# Reading a minibinder interface on a pyrophosphokinase

The surface this binder covers is a patchwork: a largely loop-like stretch near the target's N-terminus, the edge of a β-sheet, and a loop toward the C-terminus. The target is 2-amino-4-hydroxy-6-hydroxymethyldihydropteridine pyrophosphokinase, a folate-pathway enzyme, here from an unclassified Ignavibacteriota bacterium. The binder is a helical protein of 94 residues.

Target sequence: MILKLSKYTYCKYKLTESYIKNTFVLLSLGANIGDKKSTIDKAVETLVESGVISQAVVSSYYGTEPYGVKDQNWFVNICVKGMTQHSPADLLAKCKAIEKLYGRQERERWHERELDIDIIFYGKEVVETDSLTIPHKEYRKRNFVLVPASEIAGSYIPPNNDLSLEQLVKQCDDCCKIDKMN

Starting binder: SEEELNKEVRKSFSELYKASVFRLFSVFANTEDLDELKERLDKVYEQSVEMAENLVAYYDGSKLAKELAKKFEKKMKELKEELIEEHKEELEEQ

Structure prediction before any mutation:
């Protein structure tokens, strides 16, 4: 009885619905040369305006001490959460294109960029290819990822993990300095 | 505001629910074989749960999002099982 009326409901919903898959994503952006905040802001604006991510929420800006060499320029780091309709591979390609657009590396090949964009999480997926690792392999070891990520997604529990980001940040042994820049 | 956030959360889950119900009924209406129906409905259900989990992650810290996701998953599972039972009854009538 009720399910025979459900075919009428099917026709009704057919007229009112379109379905497009969106996947939660968390990105980490960093810059250590030039106008760091401006570079990051332009990258976020491009990510949103080009439709690479939607419903973007941006963390505070953090000044972060460079890992390894203490006398290098400090980074400005943020995290951005949002939704994407792109596959992990397509998202990576989009992020790399934006890095090139706002990066100055005419003479640098592999060790210095004005902008880094890393994919930290893609839903609950684990991706391991030659060019892409998700979750990002260093996310648990770096407070410049965990601190801004926990600000905007603290309750998120990464795949293959029992702890939320806010719990992971408390366990992080990274002694590099990190200052919220407001 | 929390009120504005809750309004957005409810809208997001309402849209997910409508789309997910549409997909379940589309599979039901276009699948004659019972074993195939079960497999296809399971796939739609699993994808719908994944979408609800993405909304919960996006609305980090929202108690309402977690509650709506649980209700959504329960409703979708019940509907899937009901469609399977309805299909069995239709086959017995033939």
């Amino acid at each position: 009885m009720i399910l025979k009326l459900s075919k009428y409901t099917y026709c009704k919903y057919k007229l009112t619905e379109s379905y497009i898959k969106n996947t939660f994503v968390l990105l980490s952006l960093g810059a250590n040369i030039g106008d760091k905040k401006s570079t990051i802001d332009k990258a976020v604006e491009t990510l949103v305006e080009s439709g690479v991510i939607s419903q973007a929420v941006v963390s505070s800006y953090y000044g972060t001490e460079p890992y390894g060499v203490k006398d290098q320029n400090w980074f400005v780091n943020i995290c951005v959460k949002g939704m994407t309709q792109h596959s992990p591979a397509d998202l990576l390609a989009k992020c790399k294109a934006i890095e090139k657009l706002y990066g100055r590396q005419e003479r640098e090949r592999w060790h210095e960029r004005e902008l880094d964009i890393d994919i930290i999480f893609y839903g609950k997926e684990v991706v391991e290819t030659d060019s892409l690792t998700i979750p990002h392999k260093e996310y648990r070891k770096r407070n410049f990822v965990l601190v801004p990520a926990s600000e905007i997604a603290g309750s998120y529990i990464p795949p293959n993990n029992d702890l939320s980001l806010e719990q992971l940040v408390k366990q992080c042994d990274d002694c590099c300095k990190i200052d919220k820049m407001n | 505001s929390e009120e504005e956030l809750n309004k957005e959360v409810r809208k997001s889950f309402s849209e997910l629910y409508k789309a997910s119900v549409f997909r379940l009924f589309s599979v039901f209406a276009n699948t004659e074989d019972l074993d195939e129906l079960k497999e296809r409905l399971d796939k739609v259900y699993e994808q719908s749960v994944e979408m609800a989990e993405n909304l919960v992650a996006y609305y980090d810290g929202s108690k309402l999002a977690k509650e709506l996701a649980k209700k959504f998953e329960k409703k979708m599972k019940e509907l899937k099982e009901e469609l399977i039972e309805e299909h069995k009854e239709e086959l017995e009538e033939q």

Every structure and every effect on binding described here comes from computation, not experiment. Each variant mutates the working design, the best binder so far, and is compared with it.

## The third helix, the loop and the rim

E86→D shortens a glutamate in the binder's third helix that rests against target L3. Predicted affinity decreases relative to the working design. The variant has no reliable placement on the target, so any reason is tentative: aspartate reaches less far and suits helices less well. E86 stays.

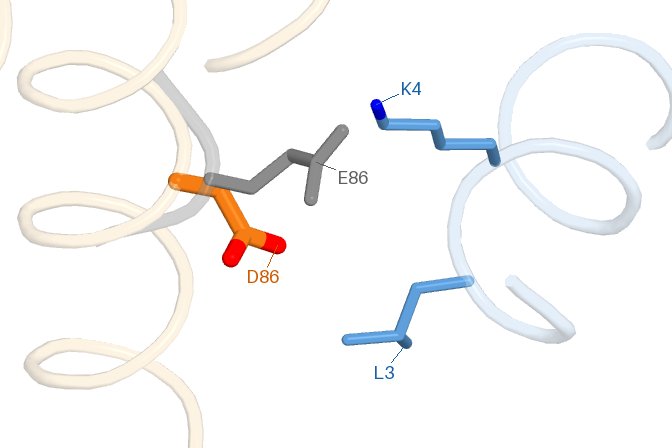
E86→D beside target L3 and K4, with the old side chain gray, the new one orange and target residues blue. Here and below, any dashes link polar atoms that lie close in one sampled model; the text follows the consensus of the predictions, so the two can differ.

D60→M replaces a loop aspartate that lies against target A153, G154 and S155, hydrogen-bonding to the backbone of the latter two and to the S155 side chain. The variant shows much poorer predicted binding, and its pose is uncertain. A carboxylate accepts hydrogen bonds from exposed backbone NH groups far better than methionine can, which probably explains the loss. D60 stays.

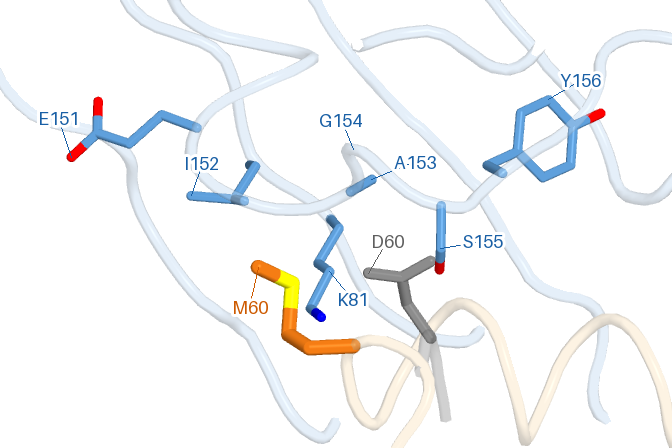
D60→M with target K81 and the stretch from E151 to Y156.

E8→L changes a first-helix glutamate that only grazes target Q55. For this variant, computed affinity declines sharply, and no dependable complex emerges. So faint a contact does not explain the drop. E8 is retained.

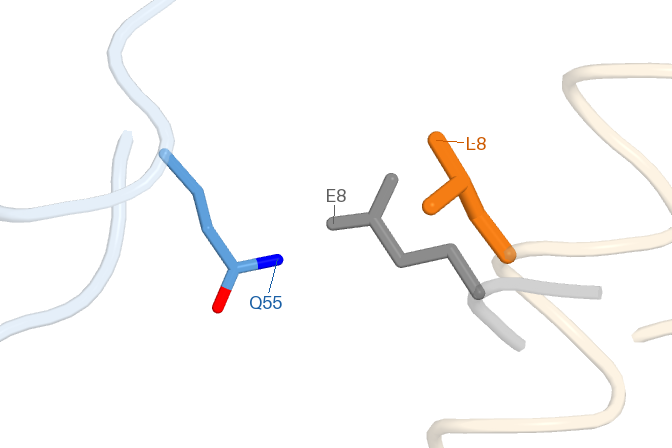
E8→L beside target Q55.

Next is G61→R, at a loop glycine that just brushes target S155. The result is predicted to be a looser binder than the working design, with no settled pose. The loop may need glycine's backbone freedom or small size, and G61 remains.

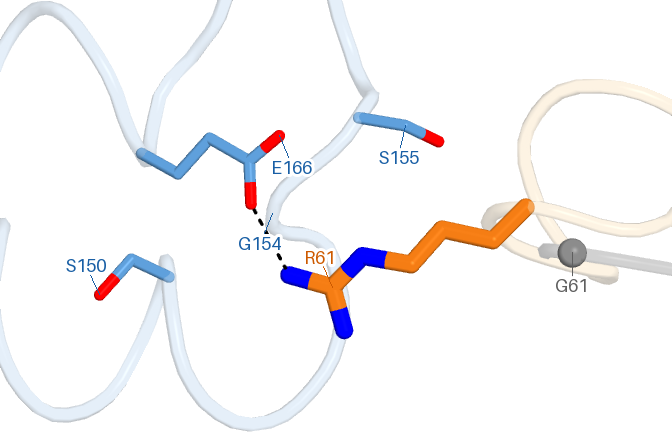
G61→R with target S150, G154, S155 and E166.

E50→L removes a second-helix negative charge that sits near another, target E125. Predicted affinity decreases, and the binder cannot be placed with confidence. Relieving repulsion is not enough here, perhaps because the glutamate also benefits from the nearby target K21. E50 is kept.

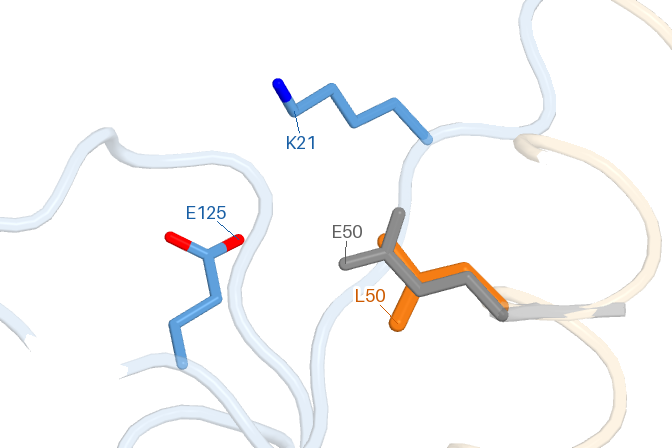
E50→L with target K21 and E125.

## Along the target's N-terminal loop

M51→Q alters a second-helix methionine that leans on target Y19. The variant shows better predicted binding. Glutamine hydrogen-bonds to Y19 and to the backbone of target N22, although binder D60 loses its bond to the target's S155 side chain. An amide of about methionine's length seems to satisfy polar groups that methionine could only cover. Q51 enters the working design.

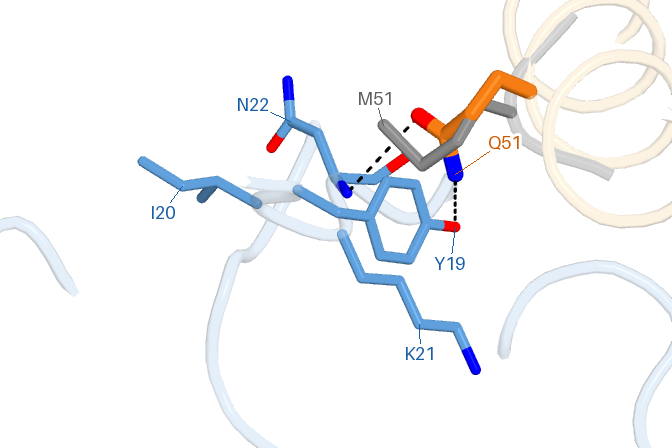
M51→Q with target Y19, I20, K21 and N22.

S26→A takes the hydroxyl from a first-helix serine in marginal contact with target E17. Computed affinity improves. Alanine nestles against target L15, probably a better match for that nonpolar side chain, and it also favors helix formation. A26 is carried forward.

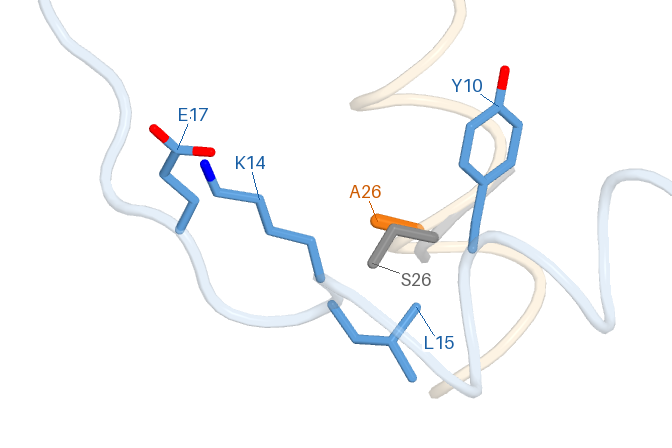
S26→A with target Y10, K14, L15 and E17.

R23→Q replaces a first-helix arginine lying against target Y19. This is predicted to be a far looser binder, and its position on the target is unresolved. Arginine's length and flat, charged tip suit an aromatic ring, and glutamine likely cannot reproduce that contact. R23 stays.

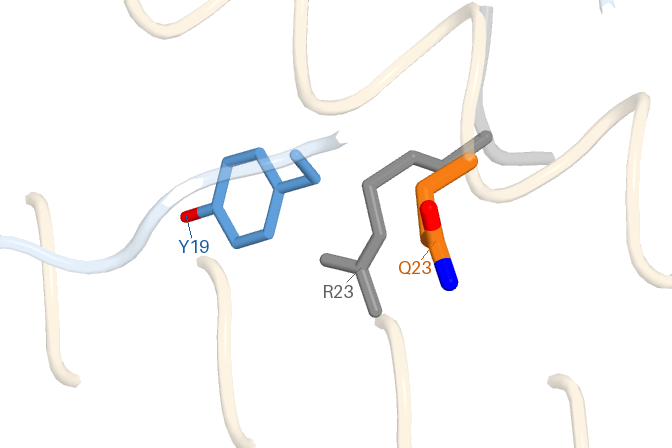
R23→Q beside target Y19.

F25→M + Q51→Y changes two binder sites: F25 contacts target L3, S6 and Y10, while Q51 rests on target Y19 and hydrogen-bonds to it and to the N22 backbone. Predicted affinity decreases. M25 meets target I2 and Y10, and Y51 shifts to target I20 and N22, hydrogen-bonding to N22 but leaving Y19. Binder F22 and A29 gain contacts with target Y13 and Y10, respectively, while a salt bridge from binder E50 to target K21 disappears. Losing the Y19 bond may matter, but the mutations cannot be judged separately. Neither is kept.

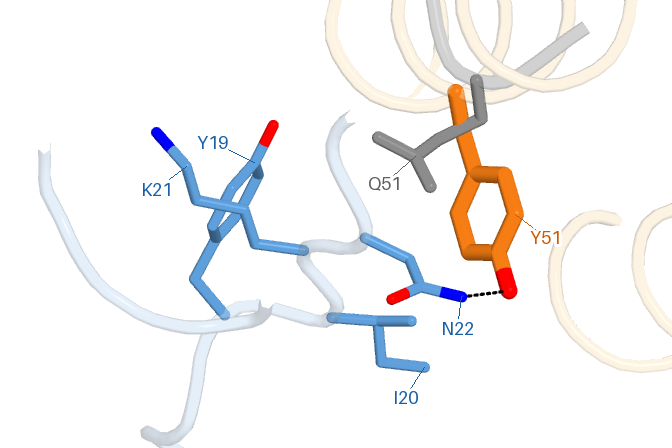
Q51→Y with target Y19, I20, K21 and N22.

Q47→K + E50→K puts two lysines on the second helix, where Q47 touches target Y19 and E50 pairs with target K21, close to E125. The variant shows much poorer predicted binding and yields no trustworthy pose. Added positive charge could repel K21, or the Y19 contact could suffer; the pair does not tell us which. Both are discarded.

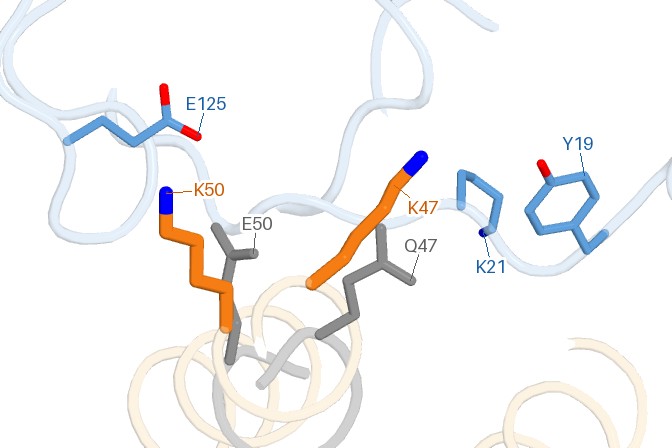
Q47→K + E50→K with target Y19, K21 and E125.

## The sheet edge and neighboring loops

A57→L enlarges a second-helix alanine that touches target F24 and Y156. For this variant, predicted affinity improves greatly. Leucine keeps both aromatic partners and also reaches target G123 and K124, apparently filling a nonpolar hollow that alanine leaves partly empty. Elsewhere, binder R40 gains a salt bridge to target E17, and binder Q51 settles against target N22. L57 joins the working design.

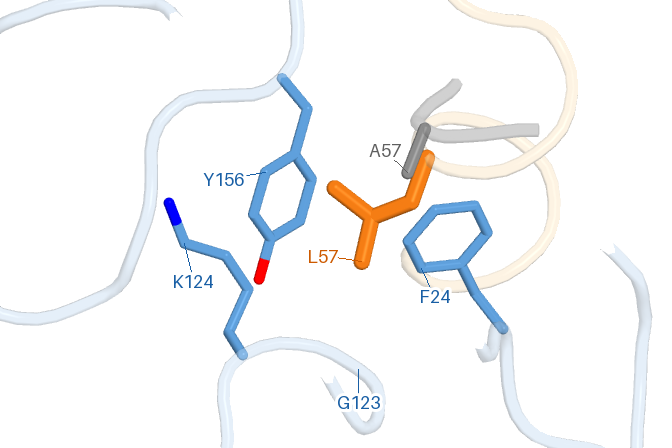
A57→L with target F24, G123, K124 and Y156.

D60→E lengthens the loop aspartate, which now touches target A153 and S155 and hydrogen-bonds to the backbone of G154, S155 and Y156. The result is a looser binder in the prediction. Glutamate gains a salt bridge to target K81 and a bond to the S155 side chain, but among the backbone bonds it keeps only that to S155. Together with the methionine result, this suggests the site needs a carboxylate at aspartate's reach. D60 stays.

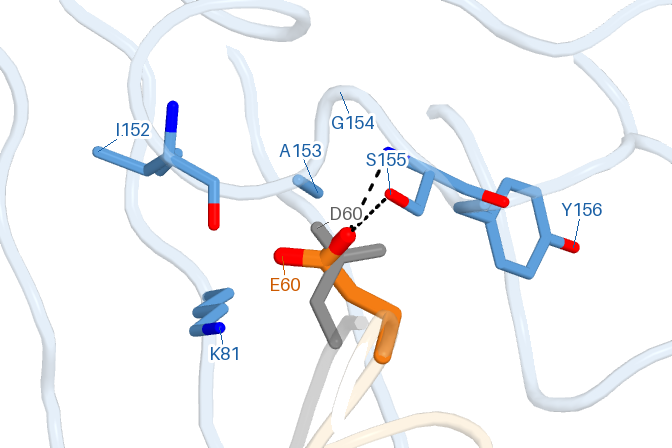
D60→E with target K81 and the stretch from I152 to Y156.

F22→R + N54→Q pairs a first-helix phenylalanine, by now without a steady target contact, with a second-helix asparagine that touches target T23 and hydrogen-bonds to the F24 backbone. Computed affinity increases. Q54 preserves both interactions, R22 merely skims target Y13 through T16, and binder E50 loses its salt bridge to target K21. These contacts do not explain the gain, and neither mutation can take the credit alone. Both are carried forward.

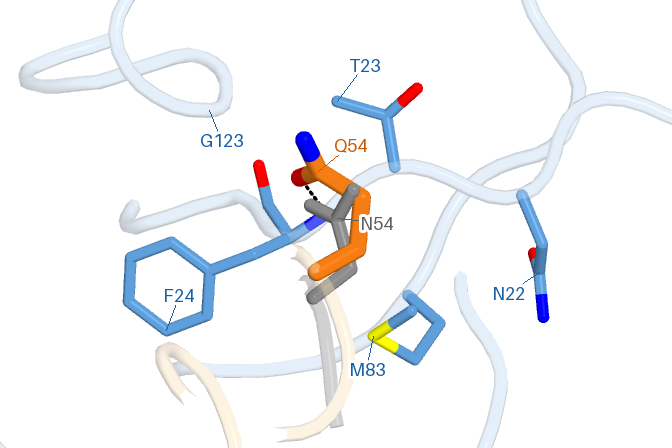
N54→Q with target N22, T23, F24, M83 and G123.

Y58→L replaces a second-helix tyrosine that covers target F24, Q55, K81, G82 and M83 and hydrogen-bonds to the Q55 backbone. The variant shows essentially unchanged predicted binding. Leucine keeps most of the packing, and the binder's main chain still bonds to K81. The bond to Q55 goes, but binder S12 and Y59 form new ones to that target residue, perhaps compensating. The working design keeps Y58.

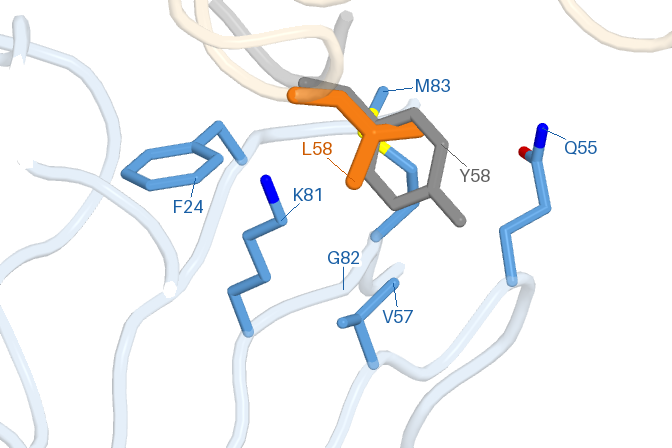
Y58→L with target F24, Q55, V57, K81, G82 and M83.

## Facing the target's N-terminal region

F25→V shrinks a first-helix side chain that now lies against target K7 and C11. Predicted affinity holds about steady. Valine meets target Y8 and L15 instead, while binder R22, F28 and L83 pick up target C11, K4 and Y8, respectively. The partners of position 25 change from model to model, suggesting an adaptable patch. F25 remains.

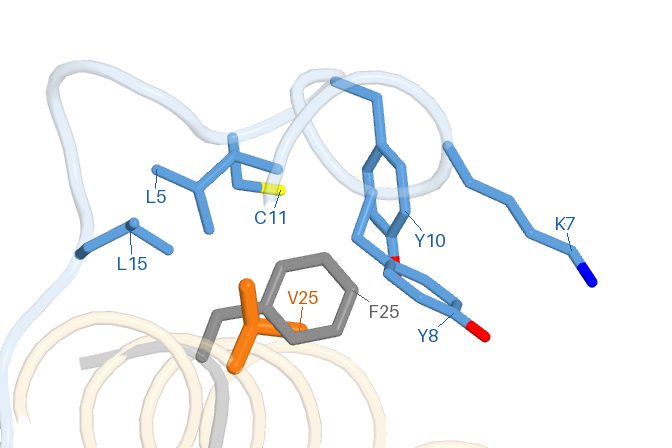
F25→V with target L5, K7, Y8, Y10, C11 and L15.

Q47→M swaps the glutamine resting on target Y19 for a nonpolar side chain of similar length. This is expected to be a looser binder than the working design. Methionine still touches Y19 and adds a hydrogen bond through its backbone, and binder E90 gains a salt bridge to target K7. However, binder Q51 loses its hydrogen bond to Y19, which may outweigh those gains. Q47 stays.

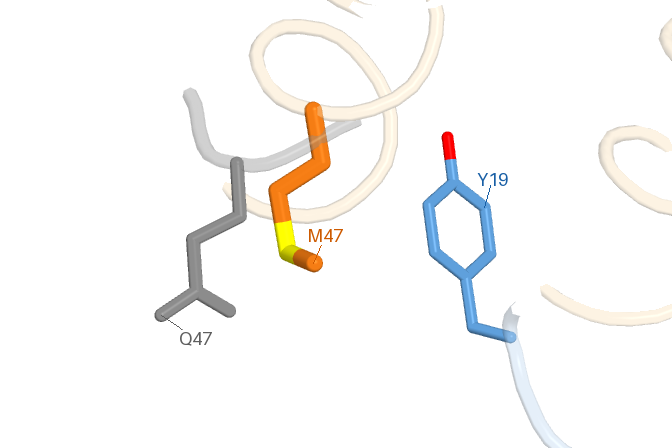
Q47→M beside target Y19.

## What the target asks of a binder

The best design carries F22→R + S26→A + M51→Q + N54→Q + A57→L. It is predicted to bind far better than the starting design, with a confidently modelled interface.

Final binder: SEEELNKEVRKSFSELYKASVRRLFAVFANTEDLDELKERLDKVYEQSVEQAEQLVLYYDGSKLAKELAKKFEKKMKELKEELIEEHKEELEEQ

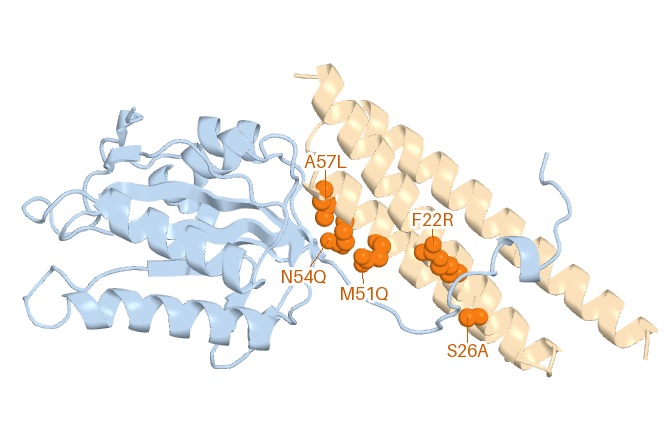
The whole final complex, with the target pale blue, the binder pale orange and side chains that differ from the start as orange spheres.

The predictions favor nonpolar side chains sized to their sites: leucine at binder position 57, between target F24 and Y156, and alanine at 26, against target L15. Positions 25 and 58 also supply packing but are more forgiving, accepting valine and leucine, respectively.

They also favor polar groups that meet the target's backbone: aspartate at 60 for the G154–Y156 loop, glutamine at 51 for N22, and an amide at 54 for F24. Binder R23, Q47 and Q51 surround target Y19, while binder N30 and R40 engage target E17.

The predictions argue against lengthening D60, shortening R23 or E86, replacing G61 with arginine, and placing lysines at both 47 and 50. They likewise disfavor nonpolar replacements at binder positions 8, 47, 50 and 60, and a new salt bridge is no guarantee of a modelled gain when existing hydrogen bonds are lost.